Interviewer: How does a small protein grip a surface where aromatic and aliphatic side chains lie among charges of both signs? That is the problem at this site on pyridoxamine 5'-phosphate oxidase from Micrococcales.

The target sequence, possibly one domain of the enzyme, is: MAESADDPTDDAELARRVLDDGRYLVLATADGDGNPWPTPVWFAREGRELVWVSRLGTRHSSNVVARSAVGVVVFETPVPVDGRPRAVYAEASAGEVPEPDRERCLAIFDRRSRAEGLGPWPVERVVAPAELRLFHAVVSRFFVLEPDRDVRREVELDL

The starting minibinder, 75 residues long, is: SEKISQAQLDEVINFFRENDLEAAIDFALIMLPNPELADQMVKLYDEAKKEGKSDDEITDILIDFLEENADALIS

Here is the predicted structure of the unmutated complex.
Amino acid sequence: MAESADDPTDDAELARRVLDDGRYLVLATADGDGNPWPTPVWFAREGRELVWVSRLGTRHSSNVVARSAVGVVVFETPVPVDGRPRAVYAEASAGEVPEPDRERCLAIFDRRSRAEGLGPWPVERVVAPAELRLFHAVVSRFFVLEPDRDVRREVELDL
Amino acid sequence: SEKISQAQLDEVINFFRENDLEAAIDFALIMLPNPELADQMVKLYDEAKKEGKSDDEITDILIDFLEENADALIS
């Protein structure tokens, strides 16, 4: 019998569900010397673009400015008792959202925020003198964990 | 637009209790549209950090601040 974990369609459905249900991602950053730092951030997603807000002076924000290459993981919580952890891993490039993209990315974040009963997000909340800034990561590759092996399998999401 | 519900305030306080202080501050700034109270919270955080207080001590200070200002945040 074909197992659900060996079916590429099931992998993509799992990944979309984990990404759509997830409220936080863990952002893996490093400074210019390569010192790693993991940070959970509350995020929104549209396609391959992950959007969050953070204070500019935080360690992960400084790291992203110094080094745009980041790793991402989104875990489903709670982990299923059957021992098959559901998580999506990603390779991405992150940075502060440049001004030409600010309104578009803010709309992505505002839409998720309003769906969760938060917001509104006028631009004044993410520019000086406000504490927060708008960040994004553009994912190049998504992965899920292969069943019965500790090996990540790349997935193509229907974006 | 400057007010939140009691349920939203409870959610912010519960985030602080999860002990990831930096994520909780960012979430609180997401939830608290009142700019004066948001600025006061950031100032309390900055002062406590400069004093060398632990993350647990700062968390308690910020939860106390939110509870002391609940009427201003909710109504």

Designer: All structures and binding effects here are computational predictions, with no experimental measurements behind them. Each design is made from, and compared with, the best so far, called the reference.

Interviewer: What do I30W and M31I do in the binder's helix 2?

Designer: They are predicted to be strongly deleterious. Originally, I30 rests against target V53 and W121, its backbone hydrogen bonding to R125, while M31 meets target L118. The edited binder cannot be placed reliably. Tryptophan may be too bulky, but either edit could be responsible.

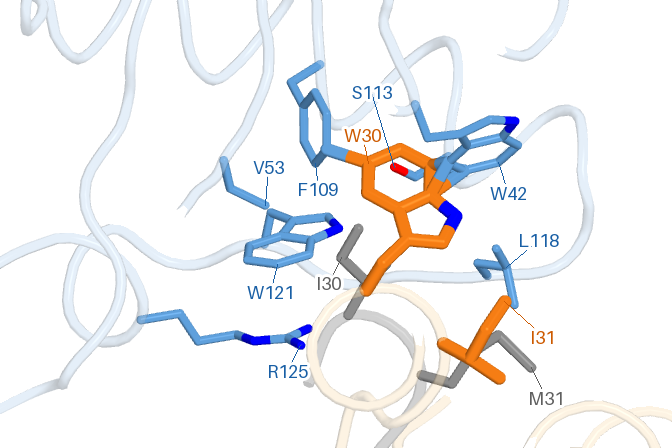
I30W and M31I near target V53, L118 and W121, with old side chains gray, new ones orange and target residues blue. Throughout, dashed lines are the polar contacts of just the one model drawn; some don't hold up in repeat predictions, and the text doesn't count them.

Interviewer: And P33Q, in the loop after that helix?

Designer: The calculation heavily disfavors it on this reference. P33 has no stable target contact, yet the binding position becomes uncertain. The contacts do not explain why.

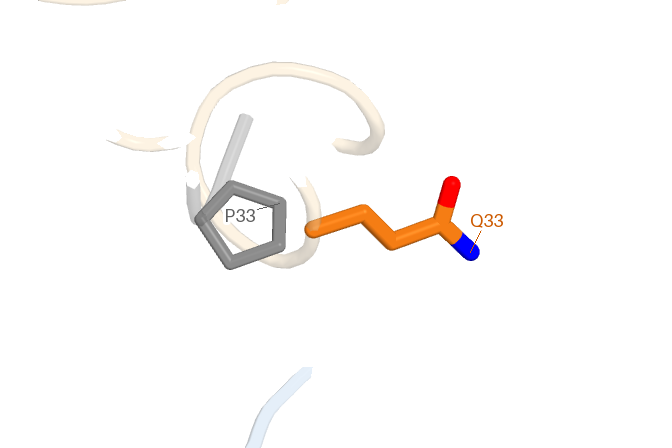
P33Q, with no target residue close enough to draw.

Interviewer: What about L29G in helix 2 with V42A in helix 3?

Designer: That design is far inferior by the score. L29 lies against target R55 and L132, and V42 against target E131. With both trimmed, no dependable pose emerges. Lost packing is a plausible cause, and glycine may also loosen the helix.

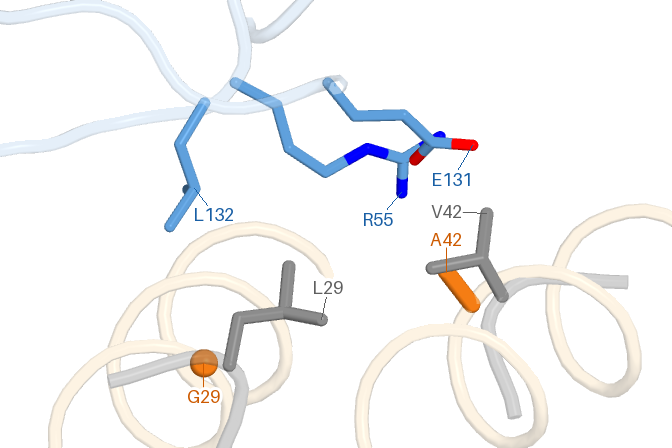
L29G and V42A beside target R55, E131 and L132.

Interviewer: How do E11M in helix 1 and I25Q in helix 2 fare?

Designer: They are computed to be very unfavorable. Methionine cannot keep E11's salt bridge to target R23, and glutamine puts a polar group where I25 leans on target R55. Either could account for the unresolved placement.

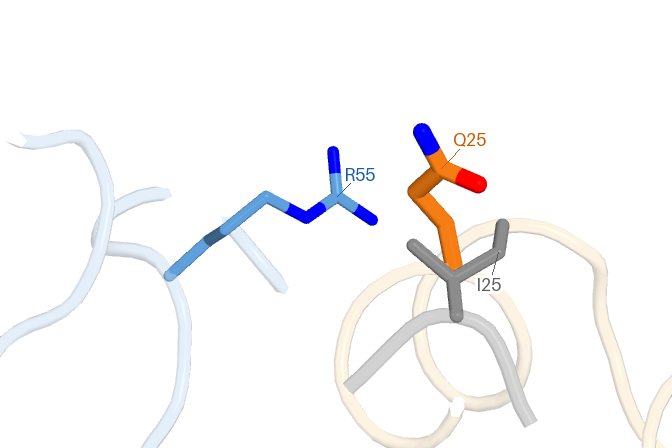
I25Q beside target R55.

Interviewer: And E22D with A23K, in helix 2?

Designer: The pair is disfavored by the calculation. E22 holds target R55 through a salt bridge and a backbone hydrogen bond, and A23 sits against target P40. The new pose is uncertain, but aspartate's shorter reach or lysine's bulk may spoil that fit.

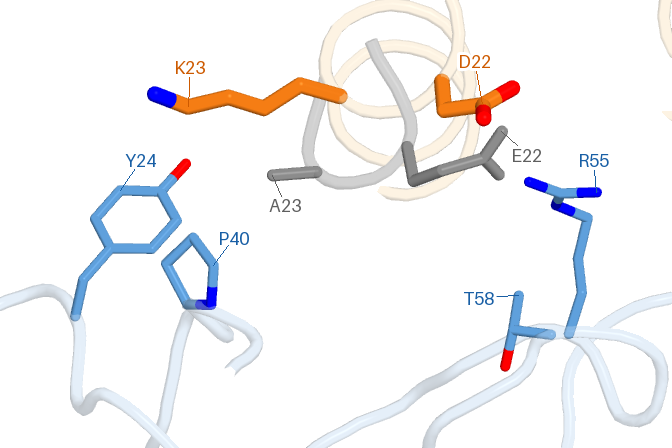
E22D and A23K near target P40 and R55.

Interviewer: What happens with Q8K in helix 1 and V42L in helix 3?

Designer: The modelled interface improves, and this becomes the reference. Q8's hydrogen bond to the backbone of target G117 gives way to K8 packing and pairing with target E116, despite the positive R23 nearby. L42 still touches target E131. Binder F15 also gains contact with target P40, and binder M31 with target W42. The new salt bridge may help, though neither edit is isolated.

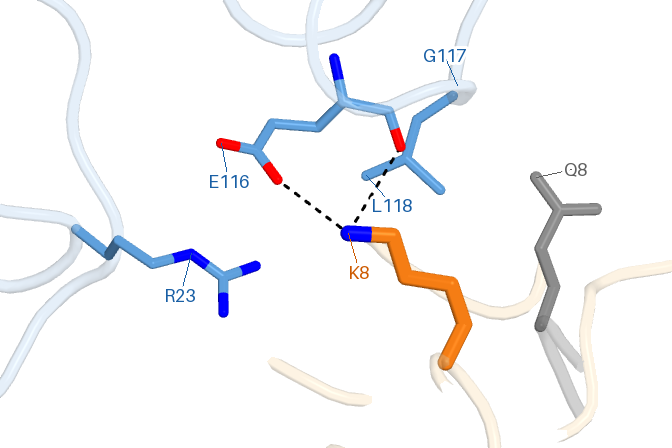
Q8K among target R23, E116 and G117.

Interviewer: How about I25V in helix 2 with D46K in helix 3?

Designer: These are predicted to be beneficial, and both carry forward. V25 preserves the packing against target R55. D46 has no regular partner, whereas K46 forms a salt bridge with target E131, so complementary charge is a likely contributor.

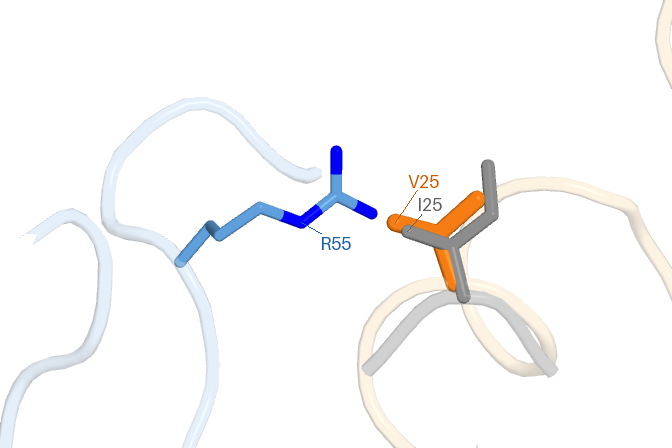
I25V beside target R55.

Interviewer: What comes of combining I30T and P33Q?

Designer: The modelled interface deteriorates sharply. In the reference, I30 nestles among target W42, V53, F109 and W121. Here the binder sits differently, with T30 hydrogen bonding to target R23 and position 33 still lacking a lasting contact. Leaving that hydrophobic pocket is probably costly.

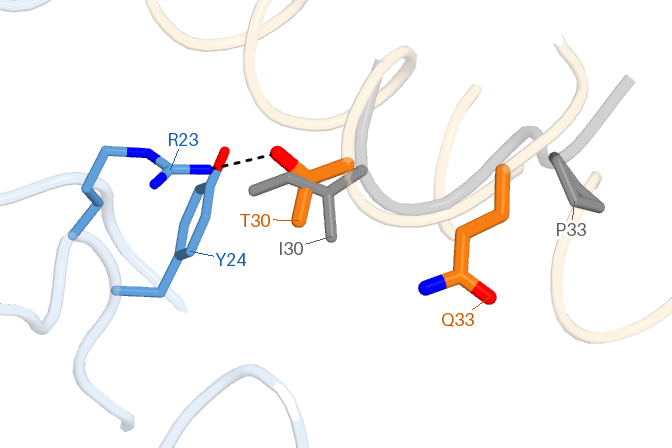
I30T and P33Q in overlaid binders, with target R23 and Y24.

Interviewer: And I30T with M31Q, plus A70K in helix 4?

Designer: This design is superior by the score and becomes the reference. T30 stays against target V53, F109 and W121, losing W42, so the pocket can accept threonine, which is branched like isoleucine. Q31 keeps methionine's contact with target W42 but loses L118. Position 70 has no steady partner either way. Binder E22 trades its salt bridge with target R55 for packing on T58 and a hydrogen bond to the R59 backbone. These contacts offer no clear cause for the gain.

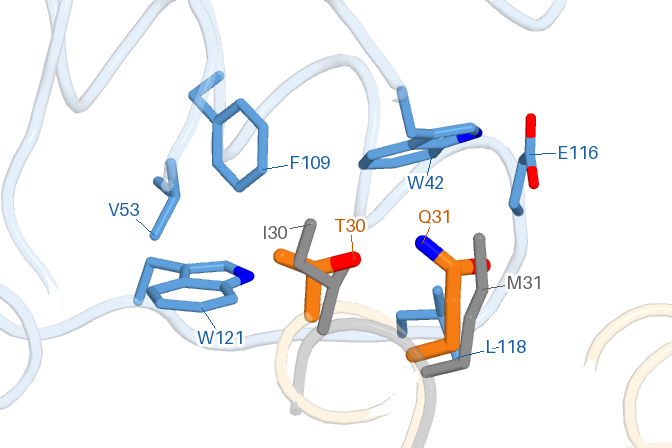
I30T and M31Q among target W42, V53, F109 and W121.

Interviewer: What do T30Q and K46E give?

Designer: A strongly deleterious prediction, with no trustworthy pose. Glutamine brings a longer polar side chain to T30's hydrophobic pocket, and glutamate replaces K46's attraction to target E131 with possible repulsion. Both could matter.

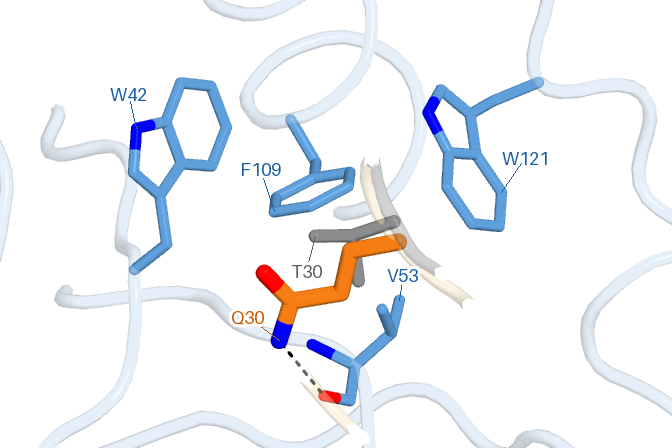
T30Q among target W42, V53, F109 and W121.

Interviewer: Consider S1D at the binder's N terminus, with A23L and D26E in helix 2.

Designer: The calculation strongly disfavors them and settles on no clear placement. S1 only grazes target G117 and G119, and A23 meets target P40. D26 hydrogen bonds to target S54 and the R55 backbone, and also pairs with that arginine's charge. Longer side chains at 23 and 26 may disrupt this close arrangement.

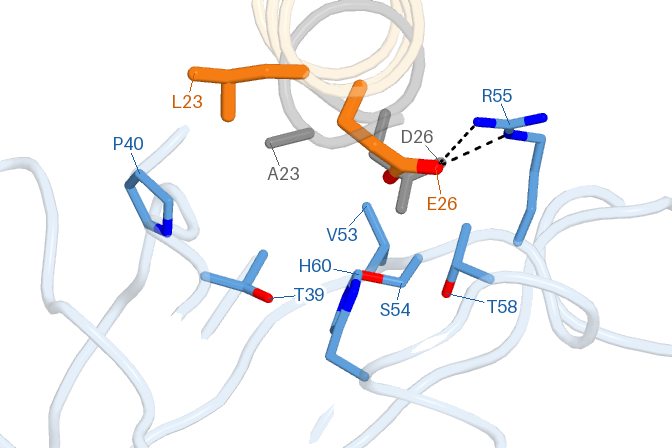
D26E and A23L near target P40, S54 and R55.

Interviewer: What about E22N, V25Q and F27D, all in helix 2?

Designer: Together they are computed to be highly unfavorable. In the reference, E22 contacts target R55, T58 and R59, V25 touches target R55, and F27 lies against target Y24 and W42. The variant has no convincing pose. Putting a carboxylate beside those rings is one suspect among the three edits.

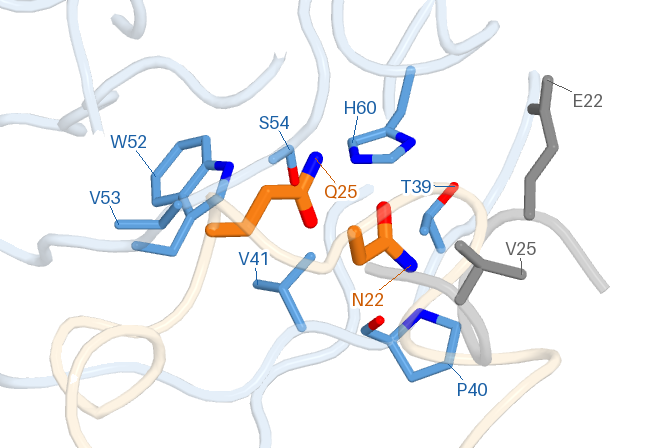
E22N and V25Q in an overlay, with target P40, S54 and H60.

Interviewer: And E11D with F15M, in helix 1?

Designer: By the score, that is much inferior. E11 forms a salt bridge with target R23 and a hydrogen bond with Y24, while the shorter D11 scarcely reaches R23. M15 retains F15's contact with target P40 but loses Y24. Binder E22 returns from target T58 and R59 to its R55 salt bridge, apparently without compensating.

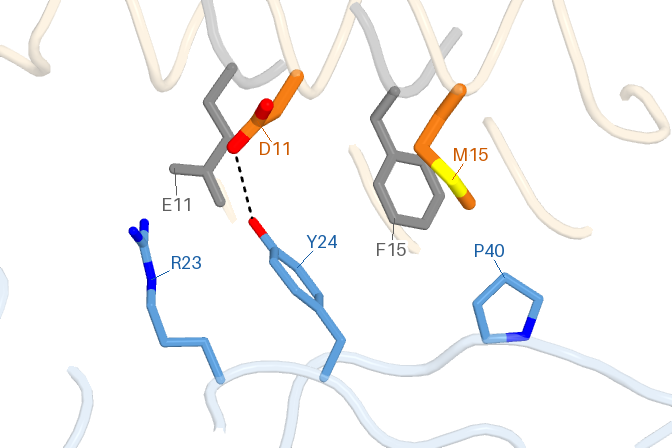
F15M and E11D beside target R23, Y24 and P40.

Interviewer: Suppose E11D comes with F27E instead.

Designer: The modelled interface deteriorates greatly. D11 again only brushes target R23. E27 touches and hydrogen bonds to target Y24, but F27's contact with target W42 disappears. Binder K8 loses its salt bridge, and binder N19 and E22 lose packing on target P40 and T58 respectively, although E22 regains its R55 pairing. Both designs suggest that length matters at 11, but neither isolates it.

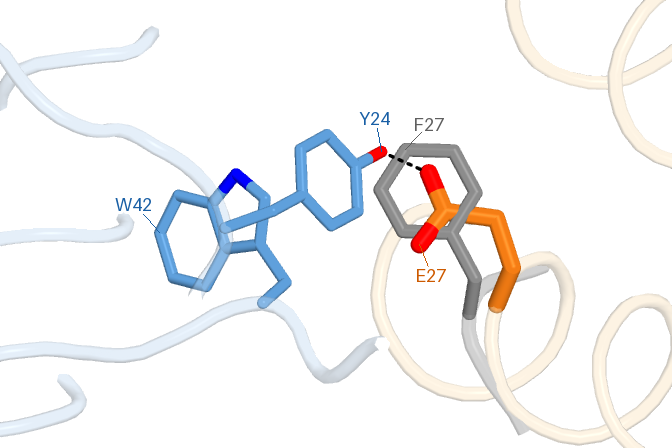
F27E beside target Y24 and W42.

Interviewer: What does P33Q alone do on the current reference?

Designer: It is favored by the calculation and is kept. Where proline has no stable contact, Q33 rests on target L118 and hydrogen bonds to the G119 backbone. Binder E22 leaves target T58 and R59 to pair with R55, which also gains a hydrogen bond from binder Y45. The same edit is heavily disfavored on the starting design, so the intervening edits presumably let this loop use glutamine's amide.

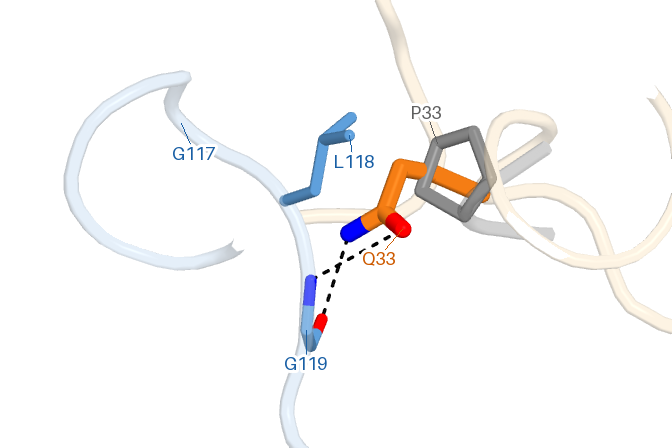
P33Q beside target G117, L118 and G119.

Interviewer: How do I4V near the N terminus, F15N and Q33D fare?

Designer: They are predicted to be severely deleterious. V4 loses I4's faint touch on target L118. N15 merely skims target Y24, where F15 covers both Y24 and P40, and D33 drops glutamine's loop contacts. Binder Q31 shifts from target W42 to L118, and D26 stops packing on target R55. Binder K8 moves clear of target R23, but that seems too little to offset the losses.

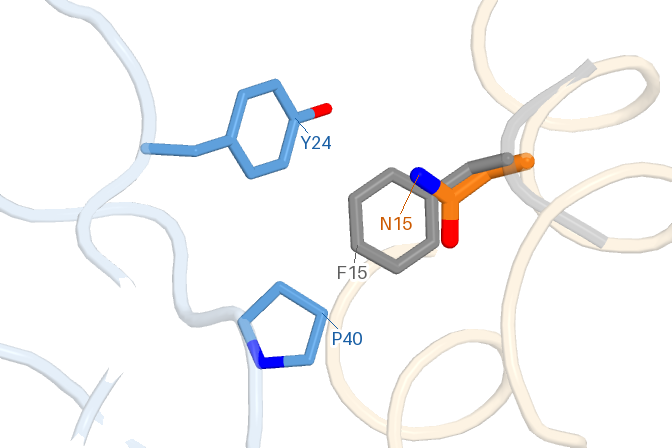
F15N beside target Y24 and P40.

Interviewer: And F27Y with L29Q, in helix 2?

Designer: That pair is computed to be very unfavorable. Y27 keeps the packing against target Y24 and W42 and adds a hydrogen bond to Y24. Q29 retains target L132 and gains a backbone hydrogen bond to R125, but loses leucine's contact with R55. Binder K8's salt bridge also goes, as does the packing of N19 on target P40 and D26 on target R55. The added hydrogen bonds apparently cannot repay this.

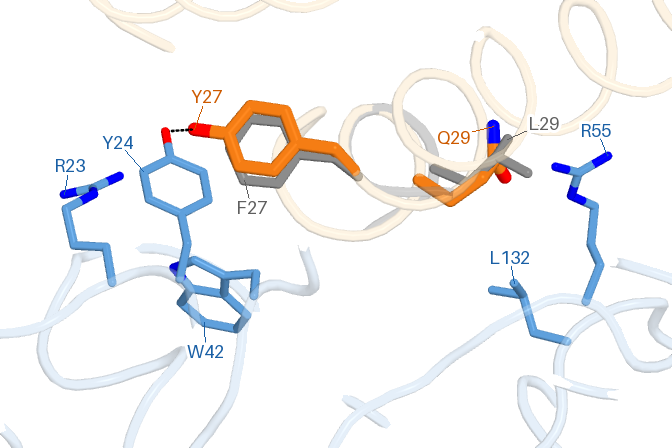
L29Q and F27Y among target Y24, W42, R55 and L132.

Interviewer: Which design is best overall?

Designer: The one carrying Q8K, I25V, I30T, M31Q, P33Q, V42L, D46K and A70K. It is far superior to the start by the score, and its interface is predicted with confidence.

Its sequence is: SEKISQAKLDEVINFFRENDLEAAVDFALTQLQNPELADQMLKLYKEAKKEGKSDDEITDILIDFLEENKDALIS

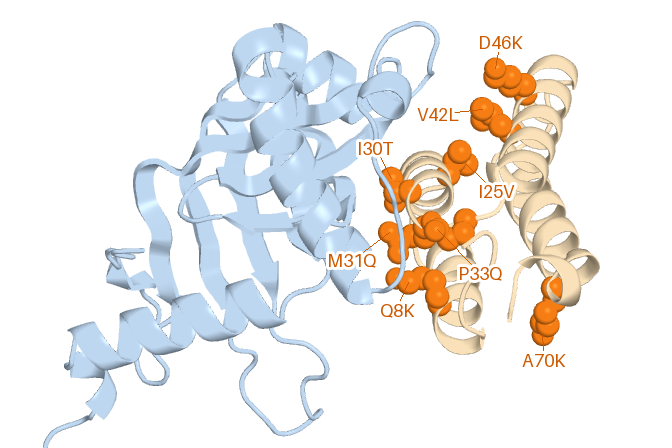
The final complex, with the target pale blue, the binder pale orange and side chains that differ from the start as orange spheres.

Interviewer: So what does this target want from a binder?

Designer: The predictions favor a largely nonpolar core built around helix 2. That means phenylalanines at binder 15 and 27 against target Y24, P40 and W42, a small alanine at 23, and aliphatic residues at 25 and 29 along target R55. A compact, branched threonine or isoleucine at 30 suits the pocket of target V53, F109 and W121.

Around that core, they favor complementary charges with suitable reach: binder E22 and D26 for target R55, E11 for target R23, K8 for target E116, and K46 for target E131, which binder L42 also touches. Glutamine at 33 is favored against the target's L118 and G119 loop, given the other retained edits.

They disfavor designs that put tryptophan or glutamine at 30, enlarge 23, alter the length of the interface acids, or replace the packing residues at 15, 25, 27 and 29 with polar ones. Those edits come in combinations, so each individual warning remains an inference.